# Designing a minibinder for a Xylophilus ferredoxin domain

The target was a (2Fe-2S) ferredoxin domain-containing protein from Xylophilus.

Target sequence: MKNESPRELPFRLDAMVLVCKACGKRSSGPKKFKPKHLAQEFKSEGREARMKTRVVLTSCMGLCPKNAAAVAAIGPDGHPAQFAIESLDQVPQALAAAAPGRS

Starting binder: PSEEELRTRINVASTMFRIIVDYLRYRLRGGKVENPEALSYVFDPEDDEEETLREIYEMHMRVMRRIANA

This is the structural model for those sequences.
């Protein structure tokens, strides 16, 4: 008889990205995109890089960059980095910084 | 680590903890909140919420370990 053991769920997250949703409401916030659009771009970039990437919009993290949205990216070892994202063109480099060594 | 690096780790851990607490409160109230805009998080509707919370919990613990080992 086989015991009913719980399924082991692997933790295989390559990056977690926290995107400030409050930055889109500031008059000095990002000019080229909305926080929701930035979150979608991180998700799309993760898919293209074949990385499992979880993106969450979050409340203010206490960073108020001018003409940018605050983003925190956390790699699999729990090392966080924070970025001021001024344009969607910066997303690939920010994501790569969170999960170095993934191809 | 520098003071700036430690502040970043603490800031990120604190942010993730707020999400965990707010999500648990949301679930304890049967998925009803009077002001959804006040929530500290918005999950992607295509993502499973419980899986995302589990990922946030695990990543929060990993950031806390880096704070403790600093």
């Amino acid at each position: 008889m086989k015991n009913e053991s719980p399924r082991e769920l692997p933790f295989r997250l390559d990056a977690m990205v926290l995107v400030c949703k409050a930055c889109g409401k500031r008059s000095s916030g990002p000019k080229k995109f909305k926080p929701k659009h930035l979150a979608q771009e991180f998700k799309s970039e993760g898919r293209e890089a074949r990385m499992k990437t979880r993106v969450v919009l979050t409340s203010c993290m206490g960073l108020c960059p001018k003409n940018a949205a605050a983003v925190a990216a956390i790699g699999p070892d729990g090392h966080p980095a924070q970025f001021a994202i001024e344009s969607l063109d910066q997303v690939p480099q920010a994501l790569a910084a969170a999960a170095p060594g993934r191809s | 680590p520098s003071e700036e690096e430690l502040r970043t780790r603490i800031n990120v851990a604190s942010t993730m903890f707020r999400i965990i607490v707010d999500y648990l409160r949301y679930r304890l109230r049967g998925g009803k909140v009077e002001n959804p805009e006040a929530l500290s998080y918005v999950f992607d509707p295509e993502d499973d919420e419980e899986e995302t919370l589990r990922e946030i919990y695990e990543m929060h613990m990993r950031v806390m370990r880096r704070i403790a080992n600093a």

Every structure and binding outcome here was predicted by a computer model of the interface, not measured.

## Helix 2 and the target's Phe11 and Arg54

The first mutant was E55T/R62Y. In the starting binder, the initial template, Glu55 lay against the target's Phe11 and Leu13 and formed salt bridges with Lys52 and Arg54. Binder Arg62 touched Phe11 and hydrogen-bonded to the Pro76 backbone. Predicted affinity was much lower. Thr55 managed only a hydrogen bond to Arg54, and Tyr62 shifted to the target's Ile74 and Gly78. Losing the charge pairing, the backbone bond or both probably hurt.

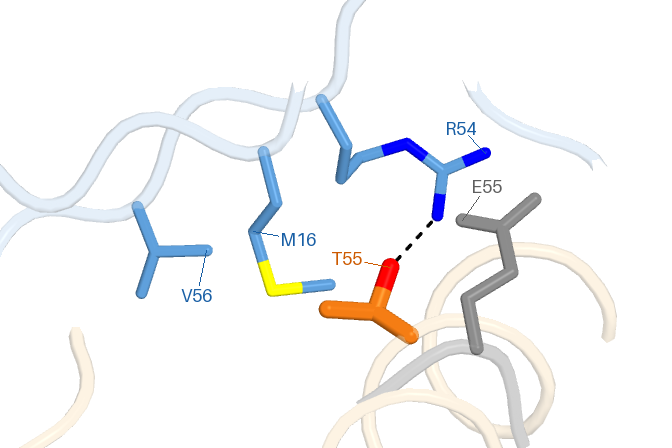
E55T near the target's Met16, Arg54 and Val56, with the old binder laid onto the new pose, the old side chain gray, the new one orange and target residues blue. Throughout, dashed lines are the polar contacts of just the one model drawn; the discussion ignores those that don't recur across predictions.

N11W/T52A/M59F replaced an asparagine bonded to the target's Met61 backbone, a threonine resting on its Arg54, and a methionine nestled among its Phe11, Met16, Ile74 and Gly75. The modelled interaction became far weaker. No reliable bound arrangement emerged, so crowding by the new rings is only a guess.

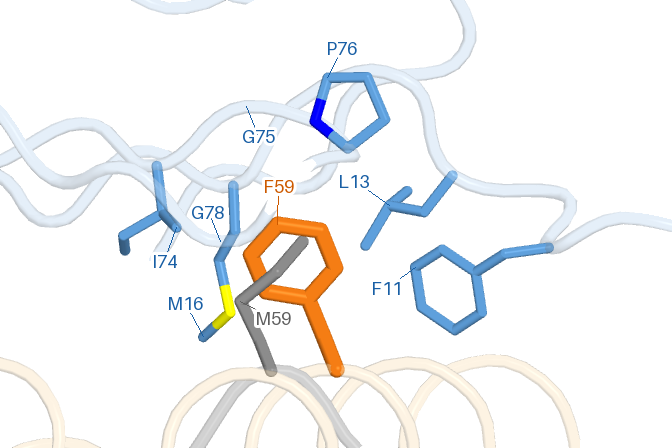
M59F with the target's Phe11, Leu13, Met16 and Ile74.

## Helix 1 and the central hydrophobic surface

In T15F/M16V/V42D, the binder's Thr15 had touched target Thr58 and Met61, while its Met16 only grazed target Met16 and Leu18. Binder Val42 had met Lys21 and Leu57, pairing backbones with the latter. The set was predicted to impair binding severely. Phe15 reached toward the target's Leu63 and Ala72 instead, Val16 made little contact, and Asp42 held Leu57 but not Lys21. Binder Asn11 also lost its bond to Met61, suggesting that the ring may have displaced helix 1.

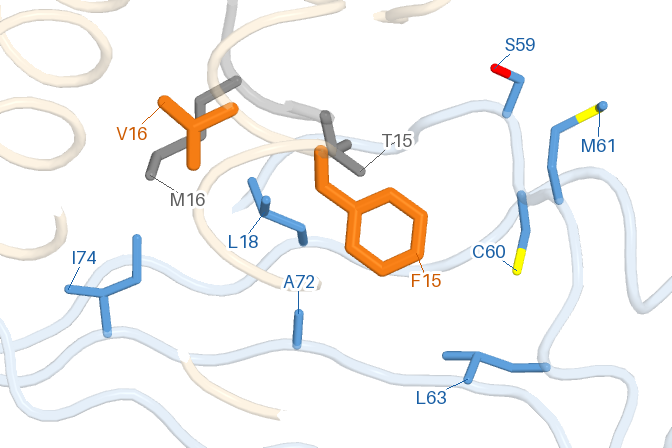
T15F/M16V among the target's Leu18, Met61, Leu63, Ala72 and Ile74.

F43A/I56A trimmed binder side chains that lay on the target's Val56 and Met16, respectively. Predicted affinity fell. Ala56 still touched Met16, but Ala43 had no lasting contact, so less nonpolar surface was probably buried.

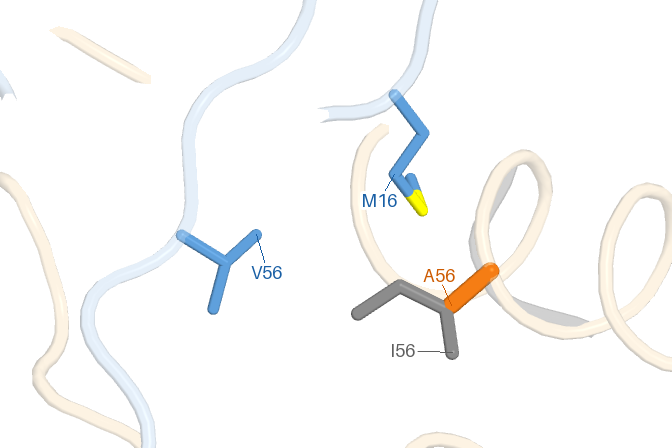
I56A beside the target's Met16 and Val56.

T15I/M16L changed the threonine against target Thr58 and Met61 and the methionine that skimmed target Met16 and Leu18. The modelled interaction got stronger, and this mutant became the template. Ile15 kept the threonine's partners and added Leu18, Leu16 settled onto Leu18 and Ile74, and binder Asn11 gained a hydrogen bond to Gln82. Medium-sized aliphatic side chains seemed to suit this hydrophobic strand surface, though their separate contributions were unknown.

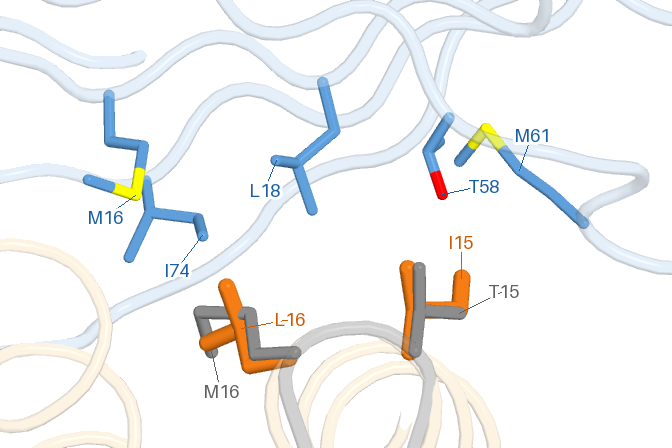
T15I/M16L with the target's Met16, Leu18, Thr58, Met61 and Ile74.

I56Y/V63L enlarged the binder's isoleucine on target Met16 and its valine on Gly78. Predicted affinity dropped sharply. Tyr56 reached the target's Val56 and Leu63 moved to its Pro80, but binder Phe43 lost Val56 and Ile15 lost Thr58. The added bulk may have pushed neighbors out of place.

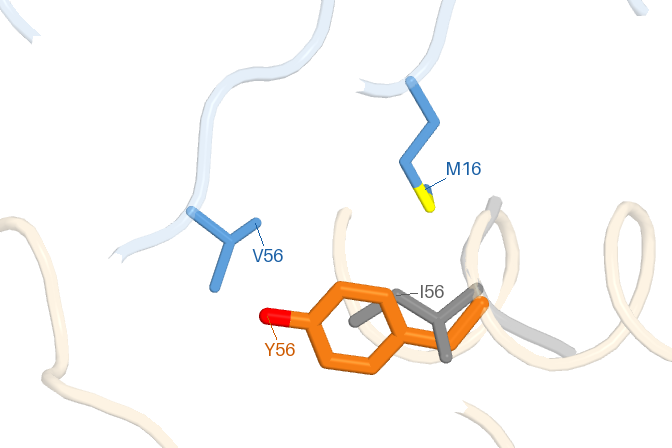
I56Y next to the target's Met16 and Val56.

L16W/E55R exchanged the leucine on target Leu18 and Ile74, along with the glutamate paired with Lys52 and Arg54. This was predicted to impair binding greatly, and the model found no convincing placement. Tryptophan may have been too large, and arginine would have faced like charges.

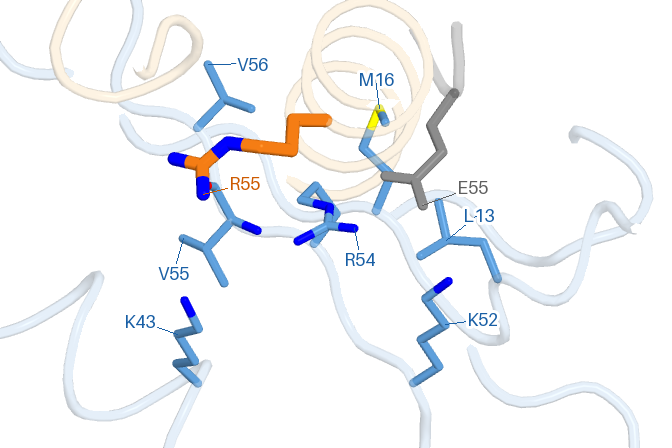
E55R near the target's Lys52 and Arg54, with the mutant laid onto the template's pose.

## The loop and the contacts on either side

F43Q/R62F altered the binder's phenylalanine on target Val56 and its arginine spanning Phe11 and the Pro76 backbone. The modelled interaction was much weaker. Gln43 found no stable partner, and Phe62 kept Phe11 but could not donate the arginine's hydrogen bond. Loop backbone bonds to the target's Lys21 and Ser59 also disappeared, perhaps because Phe43 had helped seat the loop.

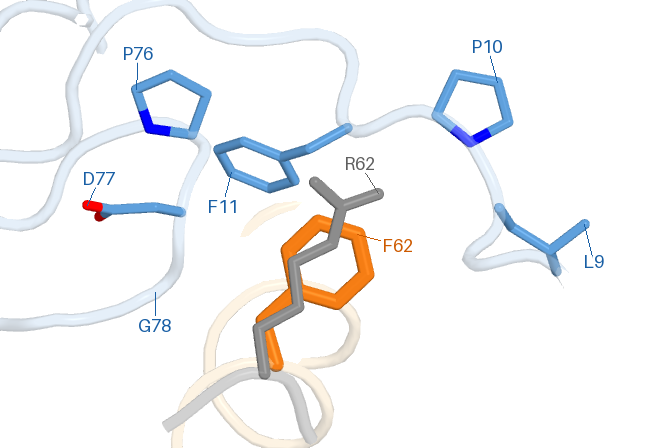
R62F with the target's Phe11, Pro76, Asp77 and Gly78.

Before V12I/L39F/E46M, binder Val12 contacted target Ile74 and Pro80, Leu39 bonded through its backbone to Lys21, and Glu46 brushed Lys43. Predicted affinity was lower. Ile12 added the target's Ala72 and Gln82, Phe39 kept the backbone bond, and Met46 made no sustained contact. Binder Thr8 lost Pro80 and Ile15 lost Leu18, so the larger isoleucine may have gained contact at its neighbors' expense.

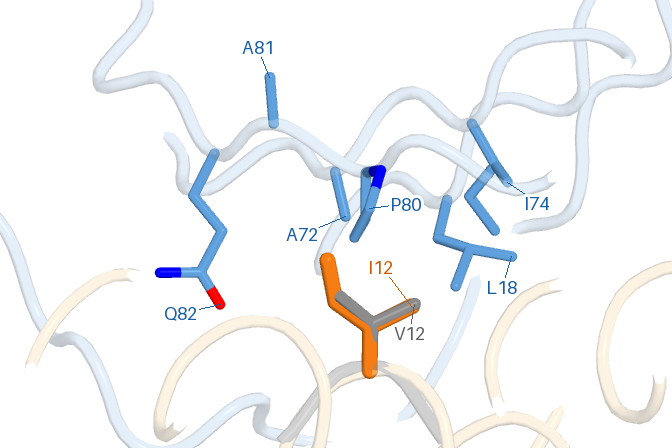
V12I among the target's Ala72, Ile74, Pro80 and Gln82.

L16N/V42E/E46D replaced the leucine on target Leu18 and Ile74, the valine on Lys21 and Leu57, and the glutamate at the fringe of Lys43. The combination was predicted to impair binding. Glu42 kept Leu57 and formed a salt bridge with the target's Lys36, while Asp46 stayed peripheral. Asn16 scarcely reached Leu18 and Ile74, making a polar group on that hydrophobic patch the likeliest cost.

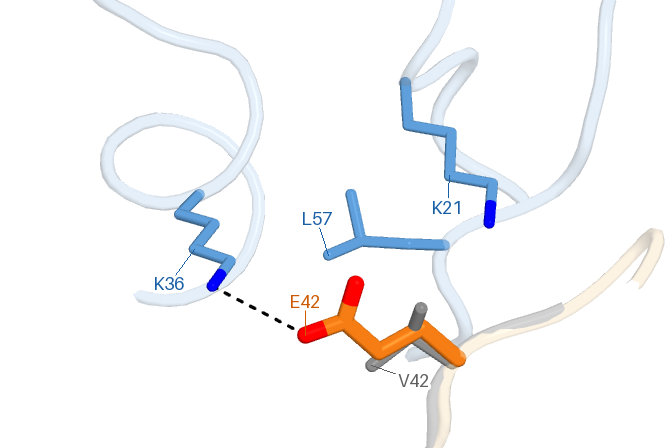
V42E with the target's Lys21, Lys36 and Leu57.

D44N/E58F changed an aspartate salt-bridged to target Lys43 and a glutamate lying on Phe11. Predicted affinity was essentially unchanged, and the template was kept. Asn44 gave up the salt bridge, and Phe58 stayed on Phe11. Either both mutations mattered little or their effects cancelled.

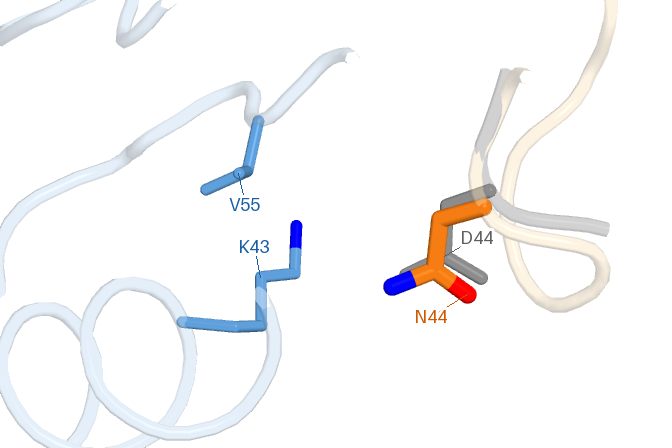
D44N near the target's Lys43 and Val55.

In Y41F/V42E, binder Tyr41 had only lightly touched the target's Lys21 and Val56 through Thr58, while Val42 sat on Lys21 and Leu57. Predicted affinity rose, and both mutations entered the template. Phe41 remained marginal, whereas Glu42 again paired with Lys36 and preserved the backbone bond to Leu57. That salt bridge plausibly helped, although Phe41 may have contributed. The result also pointed to L16N or E46D as the trouble in the earlier Glu42 mutant.

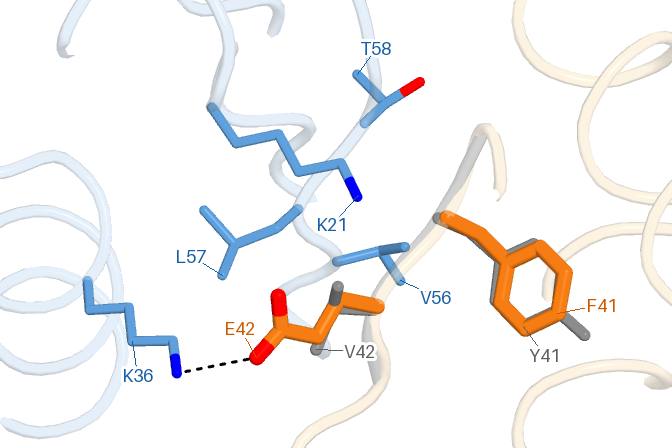
Y41F/V42E alongside the target's Lys21, Lys36, Val56, Leu57 and Thr58.

E42A/R62E removed the glutamate paired with target Lys36 and reversed the charge of the arginine at Phe11 and Pro76. The modelled interaction weakened drastically, leaving no trustworthy complex to inspect. Alanine could not form the salt bridge, and glutamate could not donate a hydrogen bond to the backbone, so either might have been responsible.

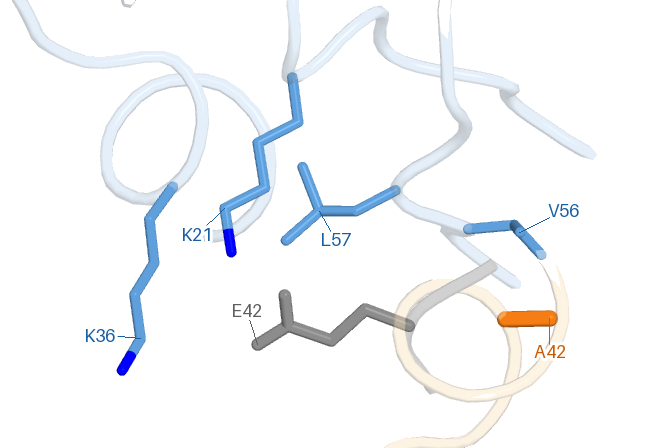
E42A with the target's Lys21, Lys36, Val56 and Leu57.

S40L/T52E/R62M involved a serine whose backbone bonded to target Thr58 and Ser59, the threonine on Arg54, and the arginine at Phe11 and Pro76. Predicted affinity was far lower. Leu40 kept the backbone bonds and Glu52 gained a salt bridge to Arg54. Met62 touched Phe11 and Asp77 but lacked the Pro76 bond, and binder Ile15 and Leu16 lost contacts too. Losing Arg62 was a recurring suspect, though it was never changed alone.

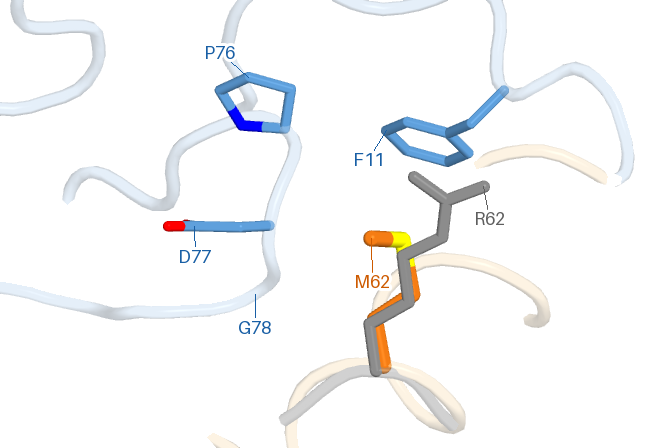
R62M beside the target's Phe11, Pro76, Asp77 and Gly78.

## The rim of the interface

S14R/L28R/E49P changed binder residues that had no regular contact with the target. It was predicted to improve binding and was carried forward as the template. Arg14 reached the backbone of target Met61 with a hydrogen bond, plausibly thanks to its length. Arg28 and Pro49 stayed off the interface, but could have acted through the binder's fold or charge.

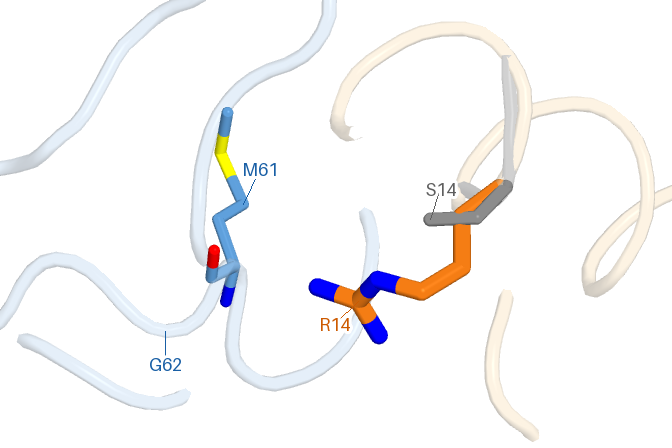
S14R near the target's Met61 and Gly62.

T8L/S40L put leucines in place of the threonine on target Pro80, Ala81 and Gln82 and the serine backbone-bonded to Thr58 and Ser59. The modelled interaction got weaker. Both leucines retained those contacts, but binder Asn11 lost its bond to Gln82, Arg14 lost Met61, and Ile15 lost Leu18. Extra bulk may have nudged helix 1 away.

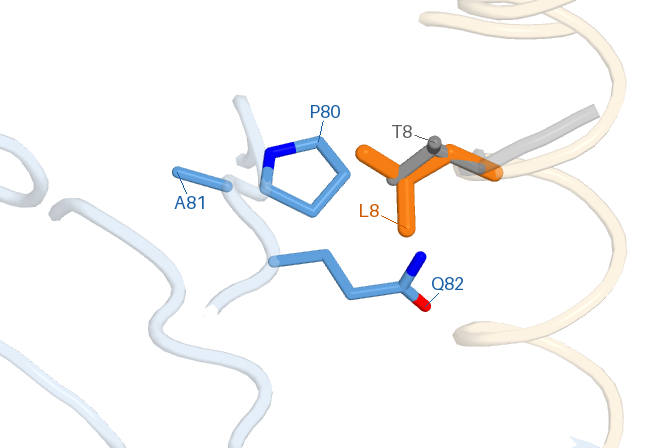
T8L against the target's Pro80, Ala81 and Gln82.

D44V/E51W replaced an aspartate bonded to target Gln40 and Lys43 and a glutamate paired with Lys52 and Arg54. Predicted affinity held about level, so the template stayed. Val44 still leaned on Lys43, Trp51 hardly met Arg54, and binder Glu55 lost its bridge to Lys52. These salt bridges seemed dispensable, perhaps because water competes for exposed charges.

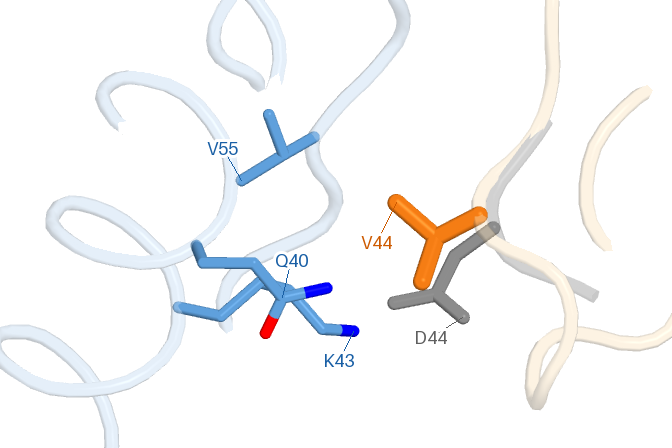
D44V with the target's Gln40, Lys43 and Val55.

S40G/T52L changed the serine backbone-bonded to target Thr58 and Ser59 and the threonine against Arg54. The pair was predicted to impair binding. Both positions kept their contacts and binder Glu42 gained a salt bridge to Lys21, but binder Phe43 left Val56 and Asp44 left Gln40. Glycine may have loosened the loop, though the contacts did not settle the cause.

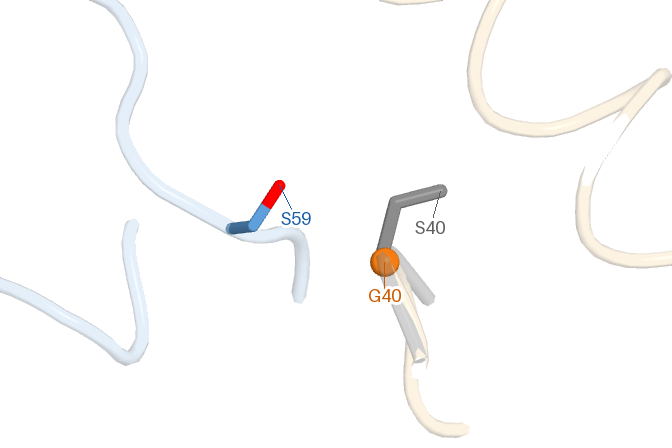
S40G next to the target's Ser59.

## What this target wants from a binder

The best design combined T15I/M16L, Y41F/V42E and S14R/L28R/E49P. Its modelled interface was confident, and its predicted affinity was much higher than the starting binder's.

Final binder: PSEEELRTRINVARILFRIIVDYLRYRRRGGKVENPEALSFEFDPEDDPEETLREIYEMHMRVMRRIANA

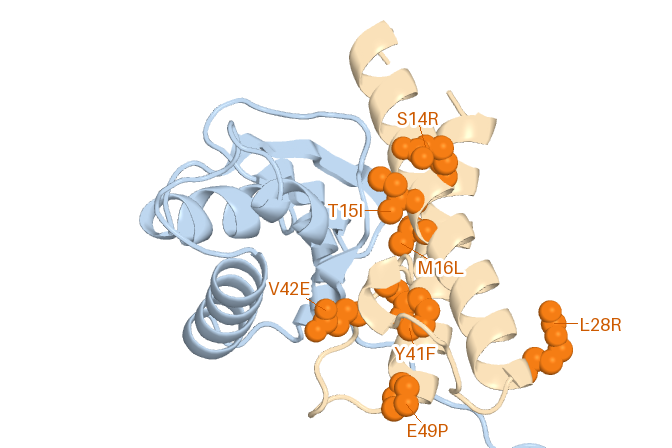
The final complex, with the target pale blue, the binder pale orange and the side chains changed from the start as orange spheres.

Since mutations always came in groups, the preferences at single positions are inferences. On helix 1, the predictions favor medium aliphatic side chains, Ile15 and Leu16, over the target's Leu18 and Ile74, with compact Thr8 and Val12 beside them. Binder Asn11 and Arg14 supply hydrogen bonds to the target's Met61 backbone.

In the loop, they favor backbone pairing with target Leu57 and Ser59, serine at binder position 40, a glutamate at 42 to reach Lys36, and a hydrophobic Phe43 on the target's Val56.

On helix 2, they favor an acidic Glu55 facing target Arg54, nonpolar Ile56 and Met59 over target Met16, and Arg62 bonded to the Pro76 backbone. Binder positions 44, 51 and 58 look more forgiving.

The predictions argue against aromatic rings at binder positions 11, 15, 16, 56 and 59, a polar residue at 16, and giving up Phe43, Glu55 or Arg62. A new contact is a poor trade when it unseats the ones around it.